# A helical minibinder against FKBP1A

The starting design is an 88-residue minibinder that lays its second helix across the pocket of FKBP1A, the peptidyl-prolyl isomerase that binds FK506 and rapamycin.

Target sequence: MGVQVETISPGDGRTFPKRGQTCVVHYTGMLEDGKKFDSSRDRNKPFKFVLGKQEVIRGWEEGVAQMSVGQRAKLTISPDYAYGATGHPGIIPPNATLIFDVELLKLE

Starting design: SREQRERERKMRKFIRGMEREVARLRRLDATGEASAEVKREVRETMSNLIMYMMMFGDRKAENEALRRRFKDLIAEGAAIHKRVQERQ

Predicted starting complex, target first:
């Protein structure tokens, strides 16, 4: 339940996002069966959001906050921390567990 | 509050961006074309639209009209994407 963070590659182990900081990431989002629904890497453009401003799903708020700069991690996010029972028709099914490969590139 | 006004202003700005992406999808759809180039442009435009889905997450109840508009734009984009990619 919630978000599970599994390290793919370690970060610096000491520089963690604080509320109000801009997190700059690359991500690939997948359904539980491995089907990709989105990727910043395919756009060749990092994704930016401000931590603690509810700009992203709760699984990202809690998951990325646990990552240090340079870390790449697999986030497994339960539906209630993602898009819930509604989902987004045509993209995210109802009650979908989401898997994100997230790399925290830097803080701004 | 000031924070609520700032969030609404940011959301309205992003909705304007989403509207531009959906307008492009509508134009590509209206061509009736099944060319690889049109399908590629639709995929790229849809990718930009999905980025907005990531930016706002599931923001319940802050402004229901804005939230509904956001969801409707994503749903329309998804429908156009499916229609064009399946075109022969």
């Amino acid at each position: 339940m919630g978000v599970q963070v599994e390290t793919i590659s370690p970060g610096d182990g000491r520089t963690f996002p604080k509320r109000g900081q801009t997190c700059v990431v690359h991500y690939t989002g997948m359904l539980e069966d491995g089907k990709k629904f989105d990727s910043s890497r395919d756009r060749n453009k990092p994704f930016k959001f401000v931590l603690g401003k509810q700009e992203v799903i709760r699984g990202w708020e809690e998951g990325v906050a646990q990552m240090s700069v340079g870390q790449r991690a697999k986030l497994t996010i339960s539906p209630d921390y993602a898009y819930g029972a509604t989902g987004h028709p045509g993209i995210i099914p109802p009650n979908a567990t989401l898997i994100f490969d997230v790399e925290l590139l830097k803080l701004e | 509050s000031r924070e609520q006004r700032e969030r609404e202003r940011k959301m309205r700005k992003f909705i304007r961006g989403m509207e531009r992406e959906v307008a492009r999808l509508r134009r590509l759809d209206a061509t009736g074309e099944a060319s690889a180039e049109v399908k590629r442009e639709v995929r790229e435009t849809m990718s930009n639209l999905i980025m907005y889905m990531m930016m706002f997450g599931d923001r319940k109840a802050e402004n229901e009209a804005l939230r509904r508009r956001f969801k409707d734009l994503i749903a329309e984009g998804a429908a156009i994407h499916k229609r064009v990619q399946e075109r022969q």

From helix 2, binder M54 reaches among the target's aromatic Y27, F47, W60 and F100, while binder M53 lies between target F37, Y83 and the loop carrying H88, I91 and I92. Helix 3 also rests against that loop. Elsewhere on the rim, binder K10 forms a salt bridge with target E55.

All structures here are computed models, and the binding outcomes are predicted from them rather than measured. Each variant makes substitutions in the working design, the best binder up to that point, and is compared with it.

## The pocket and its flanks

A78Q replaces a helix 3 alanine that sits against target G90 and I91. Predicted binding is far down on the starting design, so alanine stays. The glutamine hydrogen-bonds to the backbone of target G90, but binder M46, S47 and M54 lose contacts with target I91, R43 and F47, respectively. The larger side chain probably shifts helix 2 out of its seat.

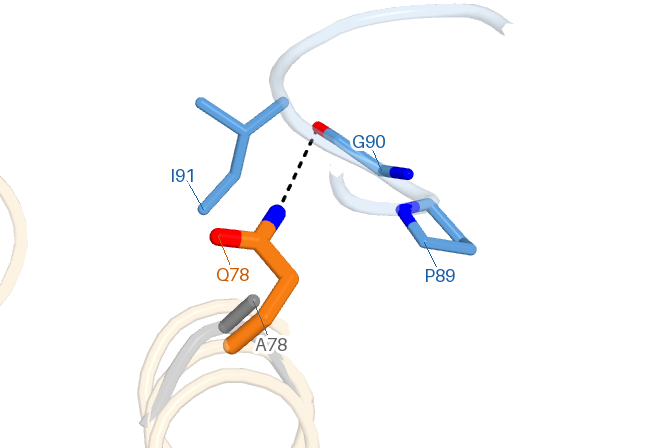
A78Q beside target P89, G90 and I91, with the old side chain gray, the new one orange and target residues blue. In every panel, a dashed line is a polar contact in that particular model; the discussion ignores those that don't recur across predictions.

The next variant combines M51E, at a methionine lying against target R43 and F47, with K71R, at a helix 3 lysine that grazes target T86, G87 and H88. According to the prediction, it binds far better, and it becomes the working design. Binder E51 keeps the methionine's packing and adds salt bridges to target R43 and K45, while binder R71 settles against target T86 and H88 and hydrogen-bonds to the G87 backbone. Matching an acid to a basic patch is an attractive explanation, but neither substitution is tested alone.

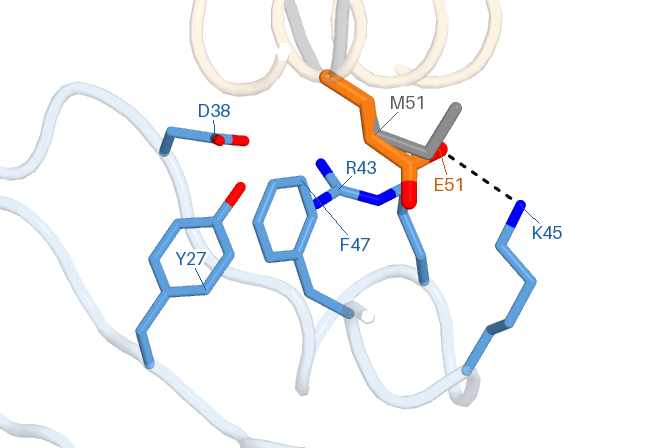
M51E with target Y27, D38, R43, K45 and F47.

M53Y changes the methionine enclosed by target F37, Y83, H88, I91 and I92, and D58L a loop aspartate that skims target I57, A82 and Y83. Their computed effect is to weaken binding greatly, and both are dropped. The variant cannot be placed reliably on the target, so there are no new contacts to read. A rigid tyrosine may not fit where methionine does, though losing the aspartate could also matter.

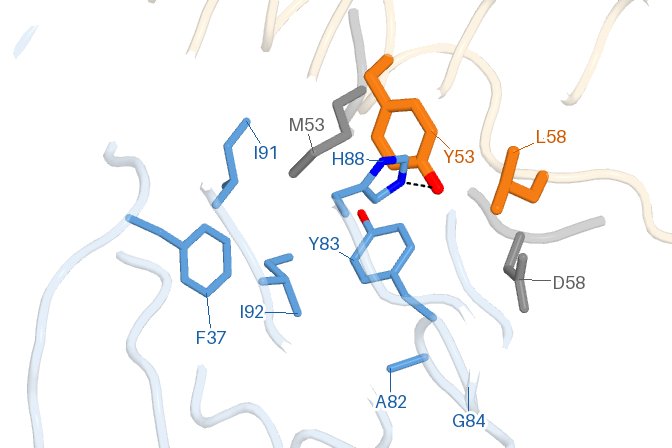
M53Y and D58L with target F37, A82, Y83, H88, I91 and I92.

N48D alters a helix 2 asparagine in marginal contact with target R43. In its presence, modelled binding appears unaffected, and asparagine stays. The aspartate is just as peripheral, presumably too loosely engaged to profit from the arginine's charge.

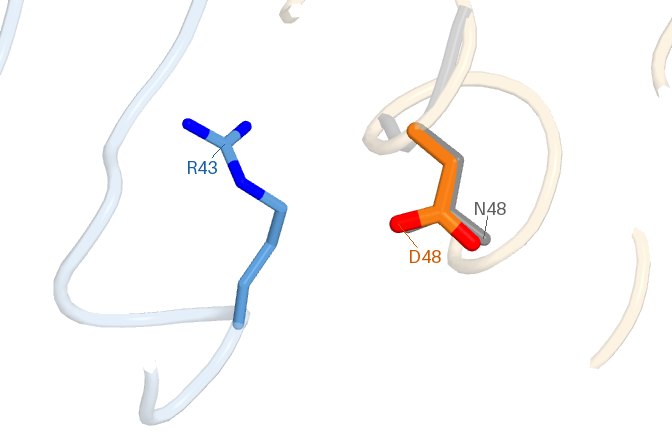
N48D next to target R43.

S47A removes the hydroxyl of a helix 2 serine that hydrogen-bonds to target R43, and I74K replaces a helix 3 isoleucine resting on target H88. The prediction flags a large possible loss of affinity, and neither is kept. No dependable binding geometry emerges. The lost hydrogen bond, a charge in a packed position, or both could be responsible.

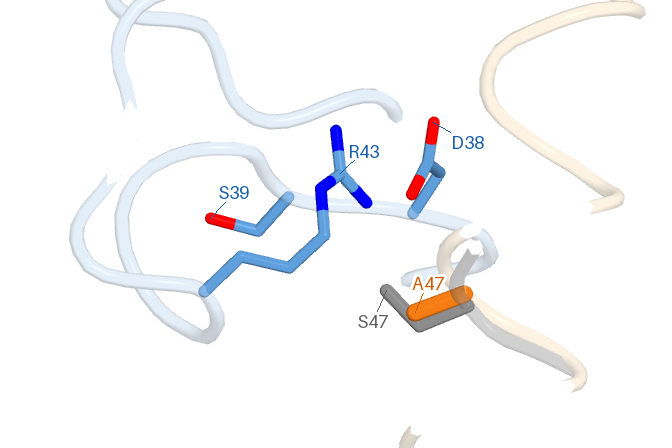
S47A with target D38, S39 and R43.

M55A shortens a helix 2 methionine touching target F47, while I74L reshapes the isoleucine against target H88. Predicted recognition of the target is better in this variant, and both substitutions carry forward. Binder A55 still meets target F47, and binder L74 reaches target I91 as well as H88. Leucine may fit that loop better, or the methionine may have been surplus bulk; their contributions cannot be separated.

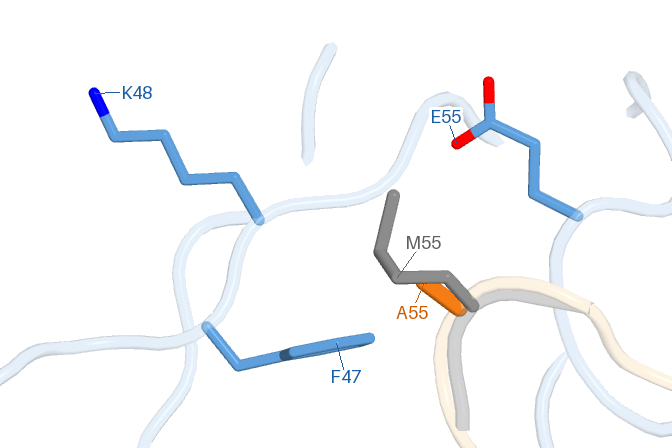
M55A with target F47, K48 and E55.

## The binder loop and neighbouring helices

G57D adds a side chain in the loop after helix 2, where the glycine makes a backbone-to-backbone hydrogen bond with target E55. Computed binding is up on the working design, which now takes on the aspartate. Binder D57 keeps that bond and leans against target I57. Binder D58 and R59 gain hydrogen bonds to target H88 and the A82 backbone, respectively, and binder K10 gains packing against target E55, although binder F56 loses its backbone bond there. The benefit plausibly comes from the whole loop settling differently.

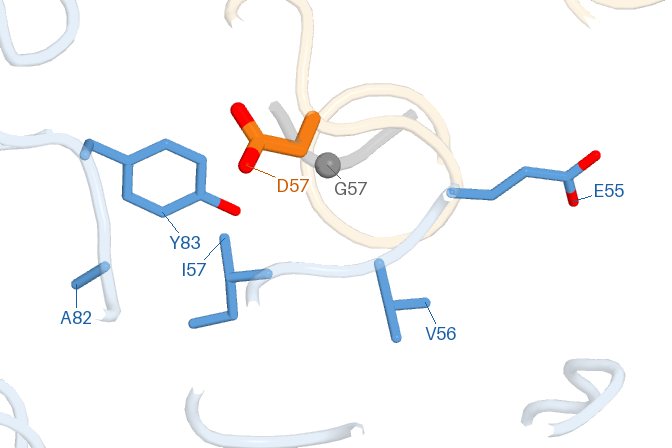
G57D with target E55, V56, I57, A82 and Y83.

R20K changes a helix 1 arginine with no lasting contact with the target. The variant is predicted to bind no differently from the working design and is set aside. Lysine makes no persistent contact either, and conserving a charge away from the interface probably changes little.

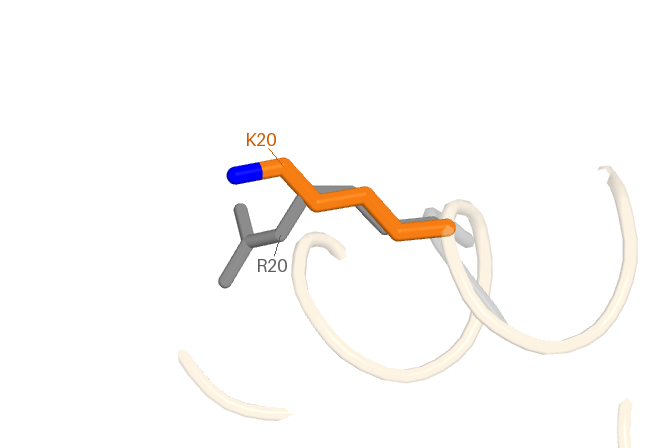
R20K, with no target residue near enough to be drawn.

I50R replaces a helix 2 isoleucine lying against target D38 and I91. The expected effect is to leave binding as it is, so isoleucine stays. Arginine retains both contacts and hydrogen-bonds to the backbone of target F37. Its aliphatic stem likely stands in for isoleucine, while the new bond may only repay the cost of taking a charged group out of water.

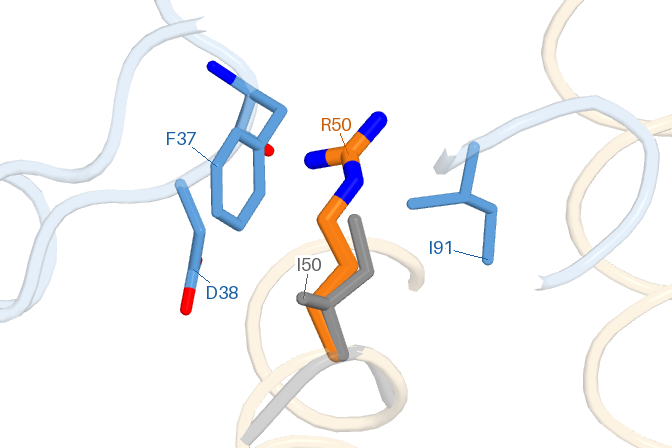
I50R with target F37, D38 and I91.

R20K, away from the interface, returns alongside K60N, at a loop lysine that touches target Q54 and hydrogen-bonds to the V56 backbone. With both present, predicted binding appears unchanged, and neither is retained. Binder K20 remains unengaged, while N60 stays against target Q54 and bonds to its backbone instead. Binder R59 gains a bond to the target Y83 backbone as binder D58 loses its bond to target H88, so the exchanges may cancel.

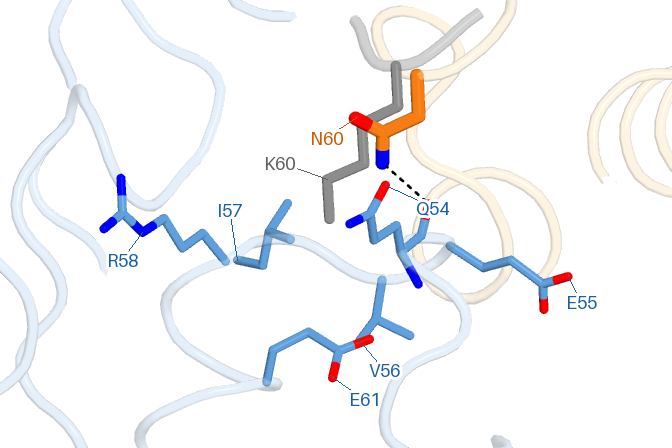
K60N with target Q54, E55, V56, I57, R58 and E61.

I50M revisits the isoleucine beside target D38 and I91. The prediction marks it as possibly neutral for affinity, and the working design stands. Methionine keeps those neighbours and also reaches target F37, which suggests that isoleucine already supplies the useful packing here.

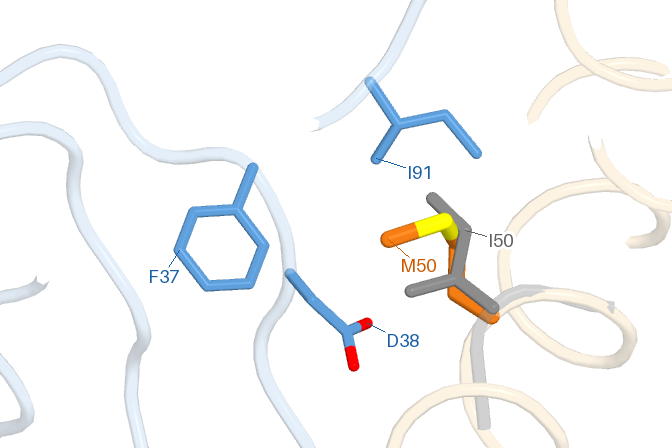
I50M with target F37, D38 and I91.

A75L enlarges a helix 3 alanine that only brushes target P89. Modelled recognition is intact but no better, so alanine stays. Leucine rests on the proline, and binder R7 and R59 gain bonds to the backbones of target K53 and Y83, while binder D57 loses its packing against target I57. The added contacts may be too exposed to yield a net benefit.

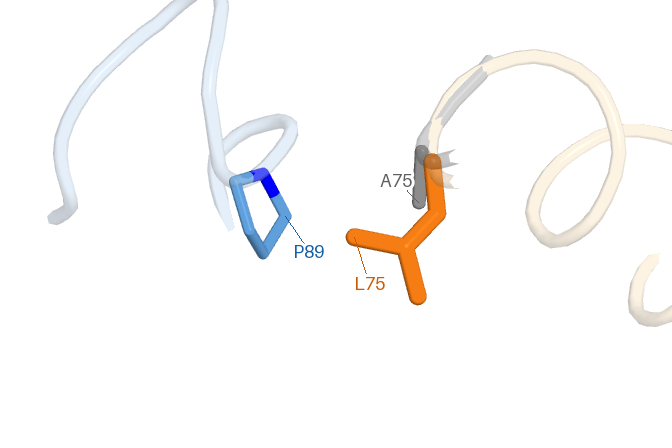
A75L next to target P89.

## The aromatic floor and the rim around target Q54

R7K changes a helix 1 arginine with no settled target contact, and M54V shortens the methionine among target Y27, F47, W60 and F100. Predicted binding is flat against the working design, and the pair is not adopted. Binder K7 hydrogen-bonds to the backbones of target K53 and Q54. Valine keeps the aromatic contacts except target F100, and binder D58 loses its bond to target H88. Either the pocket tolerates a smaller hydrophobe or the lysine offsets a loss.

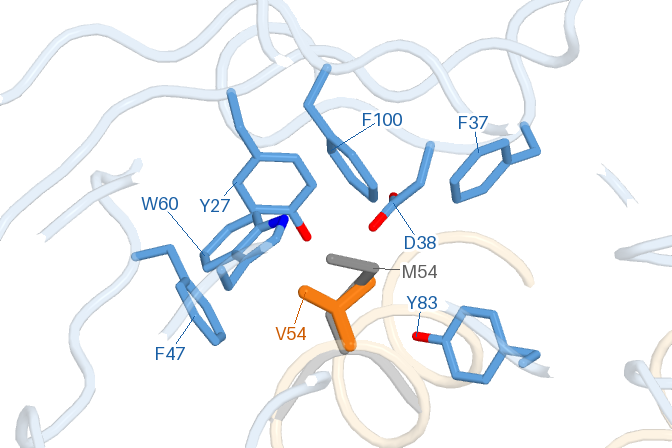
M54V among target Y27, F37, F47, W60, Y83 and F100.

K60M removes the charge of the lysine that meets target Q54 and the V56 backbone. By the prediction, this variant binds about as well as the working design, which keeps lysine. Methionine preserves the packing but not the hydrogen bond, and binder R7 picks up a bond to the target K53 backbone. The lysine's bond may be worth little in competition with water.

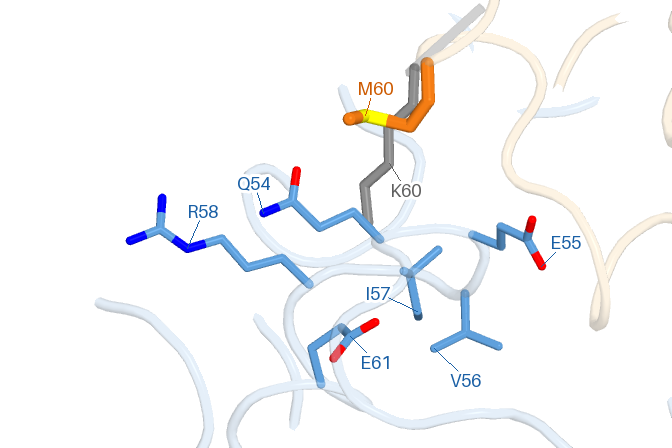
K60M near target Q54, E55, V56 and I57.

K60L changes that same lysine, together with E62K at a loop glutamate that has no regular partner on the target. Their computed effect is to leave binding where it was, and neither carries forward. Leucine lies against target Q54 and E55 without the bond to V56, and binder K62 remains free. Neither position seems to depend much on its charge.

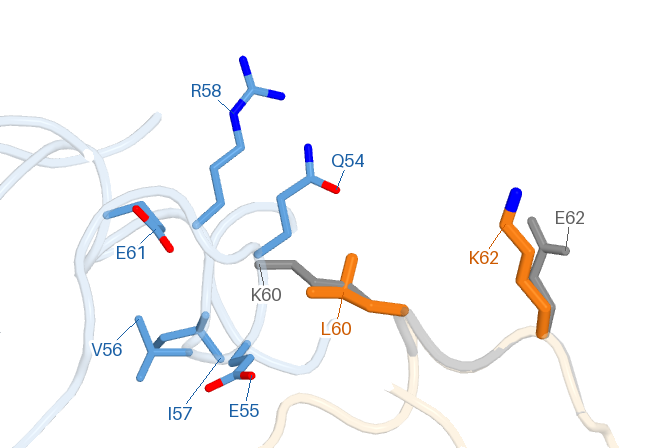
K60L and E62K with target Q54, E55, V56, R58 and E61.

K60Q puts a neutral amide in place of the lysine contacting target Q54 and V56. In its presence, predicted binding appears unaffected, and lysine remains. Glutamine makes only glancing contact with target Q54, so this side chain probably contributes little.

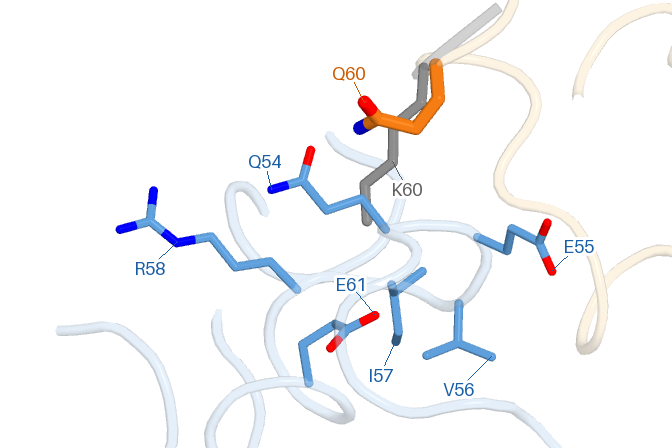
K60Q near target Q54, E55, V56 and I57.

## The interface as a whole

The best design carries M51E, M55A, G57D, K71R and I74L. It is predicted to bind far better than the starting design, and its interface is modelled with confidence.

Final design: SREQRERERKMRKFIRGMEREVARLRRLDATGEASAEVKREVRETMSNLIEYMMAFDDRKAENEALRRRFRDLLAEGAAIHKRVQERQ

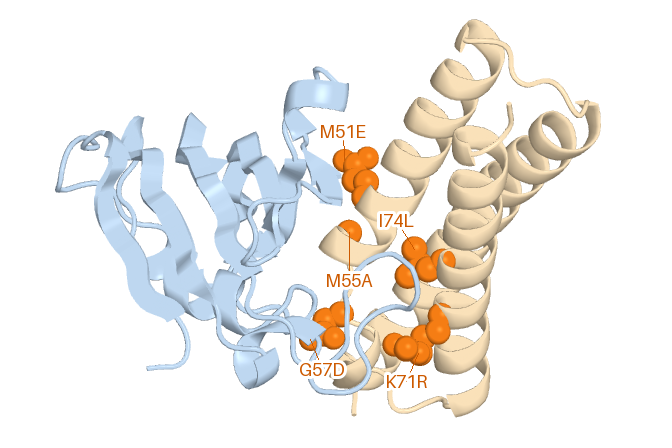
The whole final complex, with the target pale blue, the binder pale orange and side chains that differ from the start as orange spheres.

The predictions favor a helix that presents hydrophobic side chains to FKBP1A's aromatic pocket, with methionine at binder positions 53 and 54, although valine at 54 is tolerated alongside R7K. Beside the pocket, they favor binder S47 hydrogen-bonding to target R43, and an acid at binder 51 facing target R43 and K45. Against the target's H88 loop, the preferred binder has arginine at 71, leucine at 74 and a small residue at 78, while alanine suffices at binder 55 over target F47. The support for binder E51 and R71 is joint, as is that for A55 and L74. Aspartate at binder 57, against target I57, improves predicted binding by itself.

The predictions argue against a side chain as large as glutamine at binder 78, and against the pairs M53Y with D58L and S47A with I74K. Binder position 50 accepts varied side chains with enough aliphatic surface, and the variants at 20, 48, 60, 62 and 75 make little difference. An extra contact on the rim is not enough in itself: the favored designs keep helix 2 seated in the pocket and match the shape and charge around it.